The starting design is a helical minibinder of 71 residues, modelled against a helix-turn-helix domain containing protein from Paenibacillus.

The target sequence is: MASKGIEKDRRSIYLACEEMDFTWKRKDVDDFELMWSEGKSIRQIGEVLNRDPDEVLVLALDRIKNRKIEERPGGALGAMA

The starting binder is: ESALLAQMKRILEFFKSAEGYSPSFRKEAVPHMESIEDYFKKKVKESNSPDAEEMERILREMEKVIKKLRQ

Here is the predicted structure of the unmutated complex.
């Protein structure tokens, strides 16, 4: 029972409207801020955190507005050439 | 106001805040903002909300900000 994981035994599976989710666990926000400081792109950060880069961009804007991180010269791409 | 409208307003404020950021930041952010705007256009069309007029206004403001950031 406990090891069953996410079970989708119901046959009426609705494969989901494309929903964006702008909520974040505190731990993931902390991880985002560290990776941002390291120069990682929002695409790289999204891969690590399993989040859509669009959602990561919104988080970045939030954190800059709240003065938790700074914008950077490479922007969302980080150190990309 | 609906949860969708409130979310759209919050996102618009984040987009507006980017007007003061570096040109390189803005250039990279714009494609993602366009994707998010497209998402909200779809959600507004799918909604049957009494807030439809206000949502359309917010969409027009998002497009205006994105256009400015593209310059």
């Amino acid at each position: 029972m406990a090891s069953k994981g996410i079970e989708k035994d119901r046959r009426s599976i609705y494969l989901a409207c494309e929903e964006m989710d702008f909520t974040w666990k505190r731990k993931d926000v902390d991880d985002f801020e560290l990776m941002w400081s390291e120069g990682k792109s929002i695409r790289q950060i999204g891969e690590v955190l399993n989040r859509d880069p669009d959602e990561v961009l919104v988080l970045a804007l939030d954190r800059i507005k709240n003065r938790k991180i700074e914008e950077r010269p490479g922007g969302a791409l980080g150190a990309m050439a | 106001e609906s949860a969708l409208l409130a979310q759209m307003k919050r996102i618009l404020e984040f987009f507006k805040s980017a007007e003061g950021y570096s040109p390189s930041f803005r250039k990279e952010a714009v494609p993602h903002m366009e994707s998010i705007e497209d998402y909200f256009k779809k959600k507004v069309k799918e909604s049957n909300s009494p807030d439809a007029e206000e949502m359309e206004r917010i969409l027009r403001e998002m497009e205006k900000v994105i256009k400015k950031l593209r310059q």

The binder's first two helices and their connecting loop lie across a largely hydrophobic surface that includes the target's M20, F22, L57, V58, L61 and I64, with acidic E19, D54 and E71 nearby. All structures and binding effects described here are computed, not measured. Each round makes one mutation in the template, meaning the best design so far.

In the binder's second helix, S35 hydrogen-bonds to the target's D54. Is S35R a predicted upgrade over the template for binding? Yes, it's an upgrade, and it becomes the template. Arginine lies against D54 and forms a salt bridge with it. A longer side chain covering this aspartate probably helps, though the role of charge is uncertain.

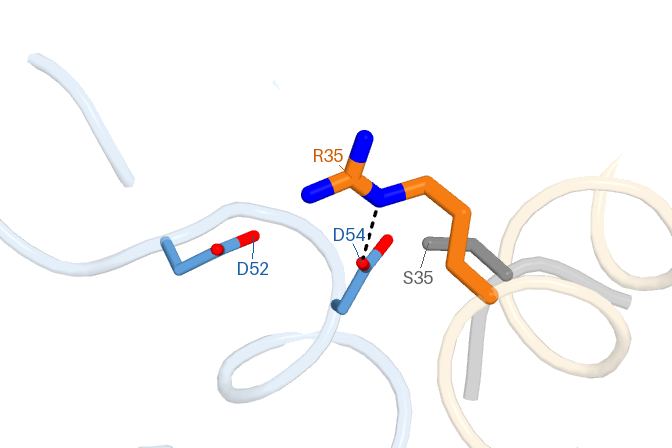
S35R beside target D52 and D54, with the old side chain gray, the new one orange and target residues blue. Here and below, any dashes link polar atoms that lie close in one sampled model; the text goes by what most predictions agree on, which may be fewer bonds.

The binder's Q7, in the first helix, rests on the target's F22. What does Q7S do to the modelled strength of the complex? Nothing notable, so the template stands. Serine makes no lasting contact, which suggests that the glutamine's contribution is small.

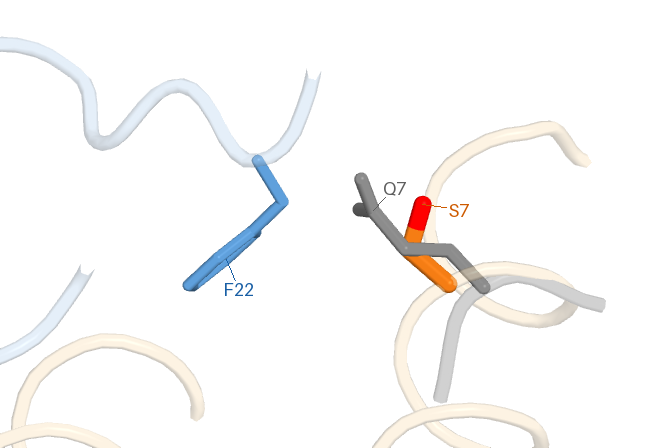
Q7S with target F22.

One turn along, the binder's I11 packs against the target's F22 and V58. Weaker or stronger in the prediction: the binder with I11K? Much weaker, and it is dropped. The model no longer places the binder reliably, probably because a charged group is costly to bury between two hydrophobic side chains.

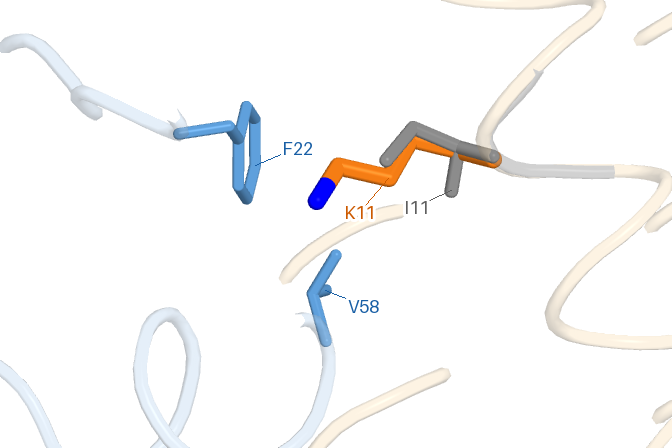
I11K laid onto the template's pose, with target F22 and V58.

The binder's loop residue Y21 touches the target's L61, I64 and E71. Will Y21W let the binder engage the target more strongly in the model? No, far less strongly, so tyrosine stays. Tryptophan keeps the same partners, but the binder's F25 loses the target's W36 and I64 while picking up A76. The larger ring seems to push its neighbor out of place.

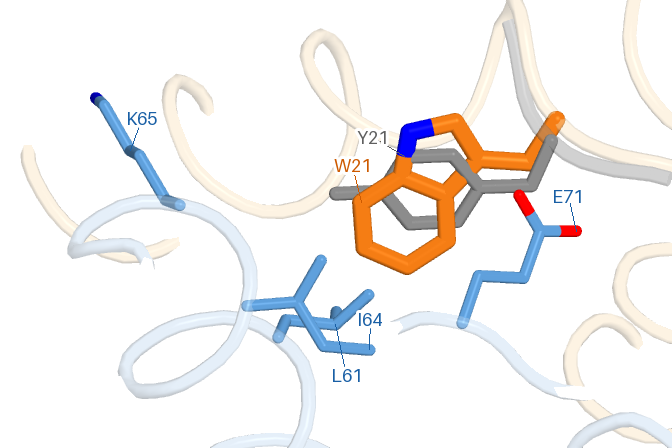
Y21W with target L61, I64, K65 and E71.

The binder's M55, in the third helix, has no regular contact with the target. Is M55S a computed upgrade for binding? No, it's a sideways move and is not kept. Serine is equally out of reach, which likely explains the indifference.

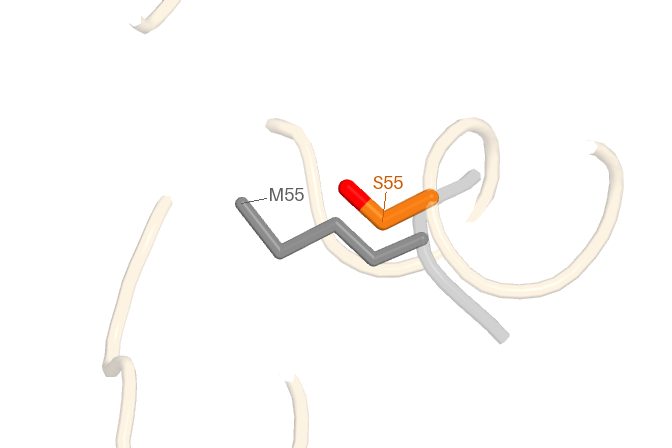
M55S, with no target residue close enough to draw.

In the second helix, the binder's F25 nestles among the target's W36, L61, I64, E71 and L77. What does F25Y do to the predicted strength of the complex? It weakens it greatly, and phenylalanine remains. Tyrosine touches L61, E71 and G75 but loses W36, I64 and L77. This mostly nonpolar pocket apparently accommodates a polar tip poorly, even a single hydroxyl.

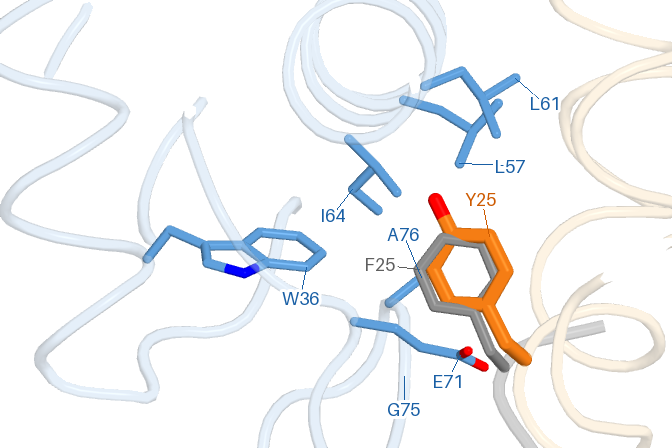
F25Y with target W36, L57, L61, I64, E71, G75 and A76.

Further along that helix, the binder's I36 sits against the target's M20 and D54. Weaker or stronger, as modelled: the binder with I36W? Much weaker, so it is discarded. Tryptophan adds contacts with the target's F22, E55 and V58 and a hydrogen bond to the D54 backbone, but the binder's F40 loses its hold on F22. The ring may crowd the site, so a longer list of contacts need not mean a better fit.

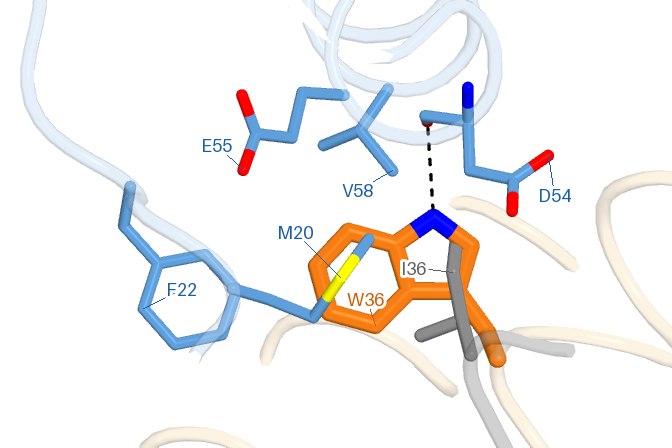
I36W with target M20, F22, D54, E55 and V58.

Back in the loop, the binder's Y21 still meets the target's L61, I64 and E71. Is Y21L expected to let the binder engage more strongly? No, about as strongly, and the template is unchanged. Leucine gives up L61 but retains I64 and E71. Set beside tryptophan, this suggests that the position tolerates shrinking better than growing.

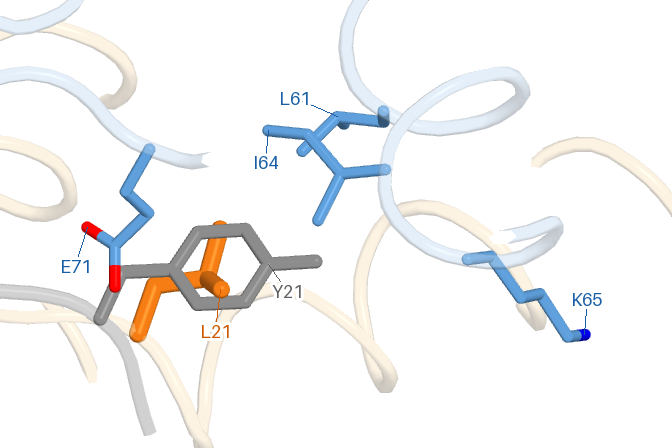
Y21L with target L61, I64, K65 and E71.

The binder's I36, packed against the target's M20 and D54, changes next. Is I36N an upgrade in predicted binding? No, it's a large downgrade and is set aside. Asparagine stays against D54 and hydrogen-bonds to its backbone, but loses M20. Together with the tryptophan result, this points to a need for a hydrophobic side chain of moderate size.

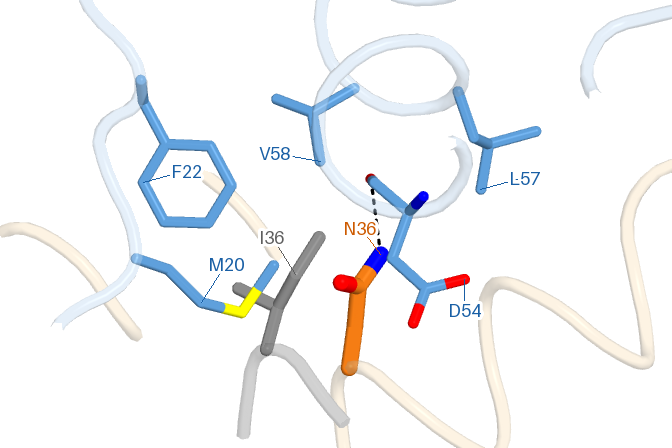
I36N with target M20, F22, D54, L57 and V58.

In the middle of the second helix, the binder's H32 contacts the target's P53, D54 and L57 and hydrogen-bonds to D54. What does H32L do to the computed strength of the complex? It weakens it sharply, so histidine is retained. No dependable binding arrangement emerges. Leucine cannot donate a side-chain hydrogen bond, and may leave the aspartate covered without that partner.

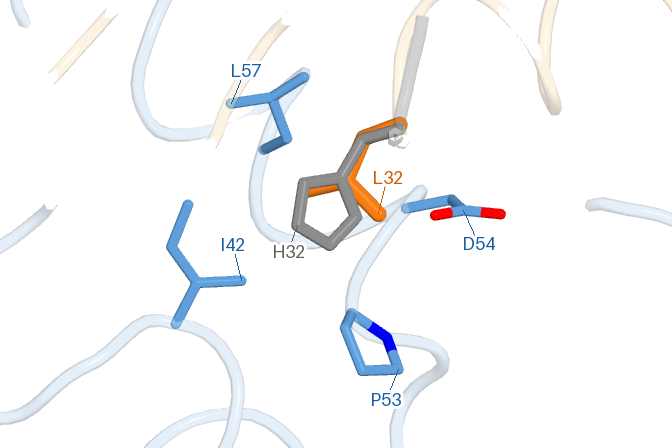
H32L laid onto the template's pose, with target I42, P53, D54 and L57.

The binder's F14, in the first helix, lies across the target's V58, L61, D62 and K65. Weaker or stronger by prediction: the binder with F14L? Stronger, and the mutation joins S35R in the template. Leucine keeps L61, D62 and K65 and lets go of V58. The contacts alone do not explain the gain, though a smaller side chain may settle more easily against this target helix.

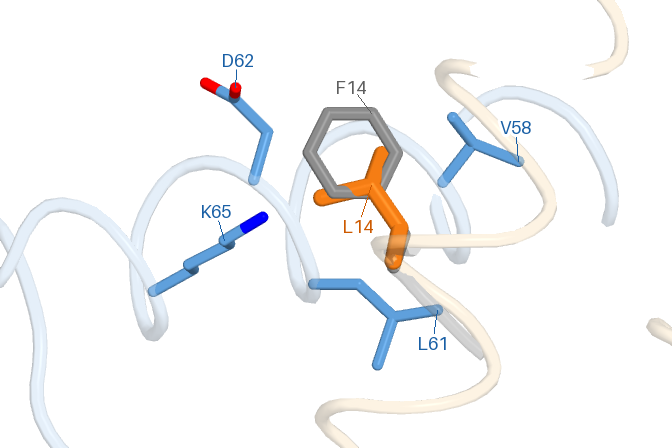
F14L with target V58, L61, D62 and K65.

Early in the second helix, the binder's E28 leans on L77 in the target's C-terminal loop. Will E28T let the binder engage the target more strongly in the model? Yes, more strongly, and it is carried forward. Threonine touches both A76 and L77 and hydrogen-bonds to the A76 backbone. That close fit to the loop plausibly outweighs two losses elsewhere, the binder's Y21 contact with target L61 and a hydrogen bond from the binder's S22 side chain to target E71.

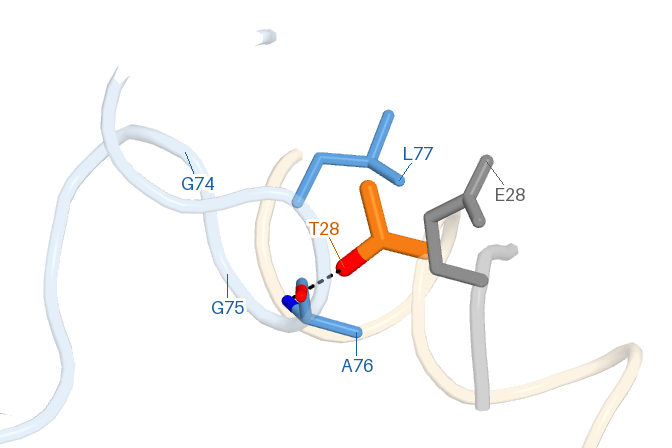
E28T with target G74, G75, A76 and L77.

In this template, the binder's F25 is surrounded by the target's W36, L61, I64, E71 and G75. Is F25K a predicted upgrade for binding? No, it's a steep downgrade and is not adopted. The model finds no convincing placement for the binder. As with tyrosine, a polar end seems unwelcome here, even with acidic E71 close by.

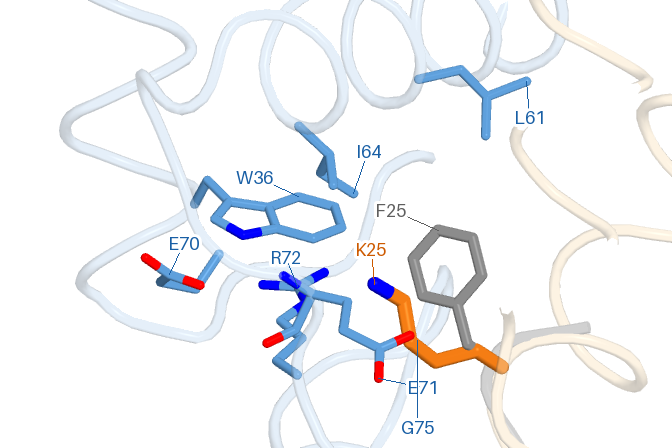
F25K laid onto the template's pose, with target W36, L61, I64, E70, E71, R72 and G75.

The binder's T28 touches the target's A76 and L77 and bonds to the A76 backbone. What does T28Y do to the modelled strength of the complex? It weakens it, so threonine stays. Tyrosine reaches the target's L77 and M80 but loses A76 entirely. A short side chain able to bond with the loop's backbone appears more useful than a long reach.

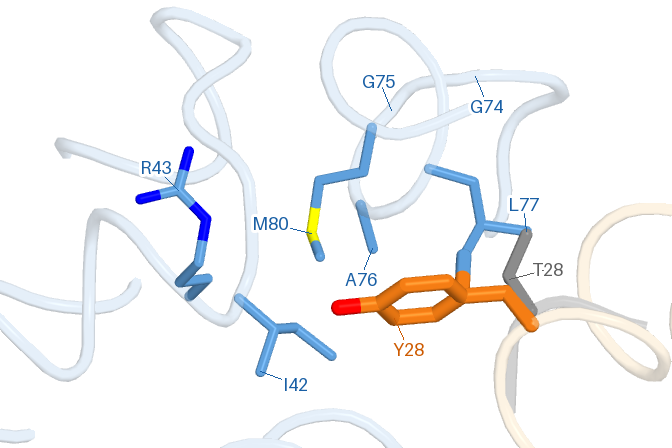
T28Y with target I42, R43, G74, G75, A76, L77 and M80.

The binder's R35 lies against the target's D54 and forms a salt bridge with it. Weaker or stronger, as computed: the binder with R35Q? Neither, and arginine is kept. Glutamine still rests on D54 without a salt bridge, suggesting that the earlier gain over serine owes more to reach and packing than to charge.

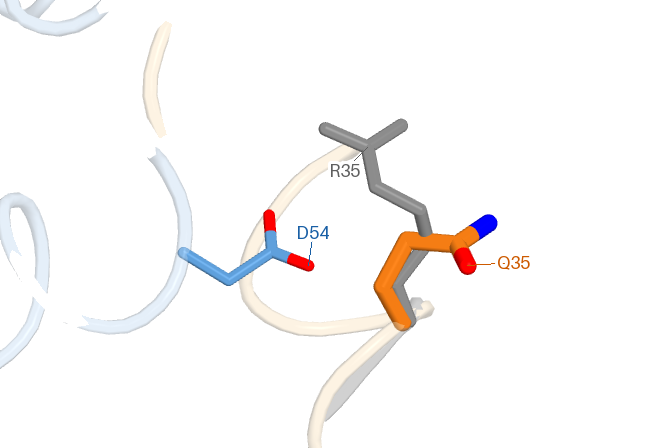
R35Q with target D54.

In the first helix, the binder's F15 contacts the target's L61. Is F15V expected to let the binder engage more strongly? No, about as strongly, so the template holds. Valine only grazes L61, while the binder's E13 gains a salt bridge with the target's K65. Either the ring contributes little or the new pairing offsets its loss.

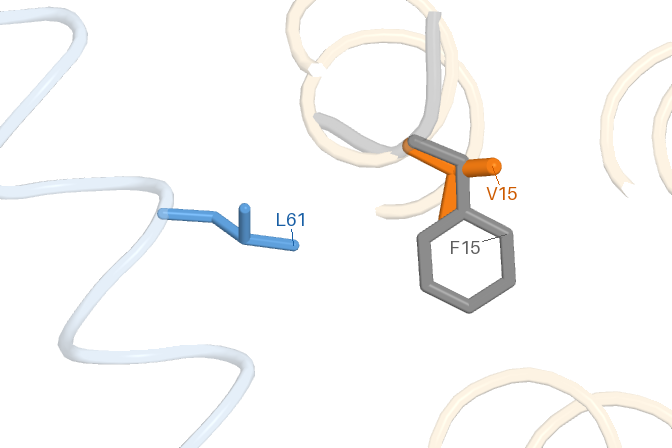
F15V with target L61.

Attention returns to the binder's R35 and its salt bridge with the target's D54. Is R35K an upgrade in modelled binding? No, it's a sideways move and is left behind. Lysine packs against D54 without bridging to it, and the binder's K42 pairs with the target's E18. Again, a long polar side chain seems sufficient.

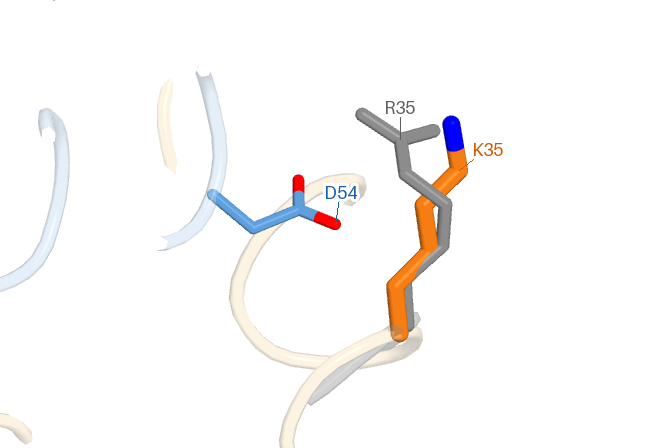
R35K with target D54.

The binder's F15 still sits against the target's L61. What does F15Y do to the predicted strength of the complex? Nothing notable, and phenylalanine remains. Tyrosine scarcely brushes L61, with no compensating contact elsewhere, so this position probably matters little to the interface.

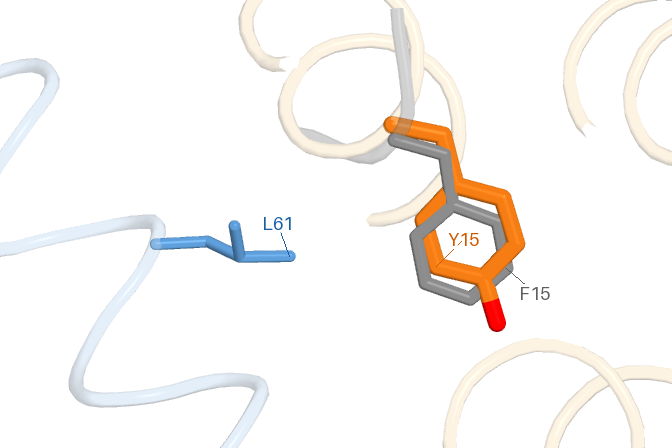
F15Y with target L61.

The best design overall carries F14L/E28T/S35R. It is predicted to bind far better than the starting design, and its interface is modelled with confidence.

Its sequence is: ESALLAQMKRILELFKSAEGYSPSFRKTAVPHMERIEDYFKKKVKESNSPDAEEMERILREMEKVIKKLRQ

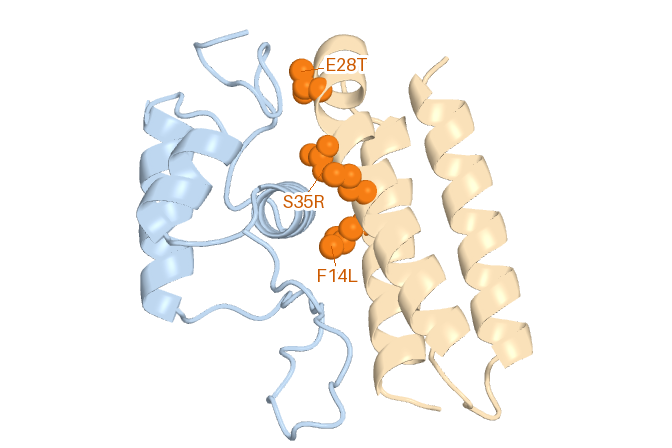
The final complex, with the target pale blue, the binder pale orange and side chains that differ from the start as orange spheres.

The predictions favor a binder with closely fitted hydrophobic anchors: I11 on the target's F22 and V58, F25 among the target's W36, L61 and I64, and I36 on the target's M20. Leucine is preferred to phenylalanine at binder position 14. Around these anchors, they favor H32 hydrogen-bonded to the target's D54, a long polar side chain at binder position 35 against the same aspartate, and T28 bonded to the target's A76 backbone. The binder's Y39 and K43 also pair with the target's E19, though neither is varied here.

Binder positions 7, 15 and 55 tolerate the mutations tried, and position 21 accepts leucine. What the predictions disfavor is charge or added polarity at the hydrophobic anchors, a purely nonpolar replacement for H32, and oversized rings at binder positions 21, 28 and 36.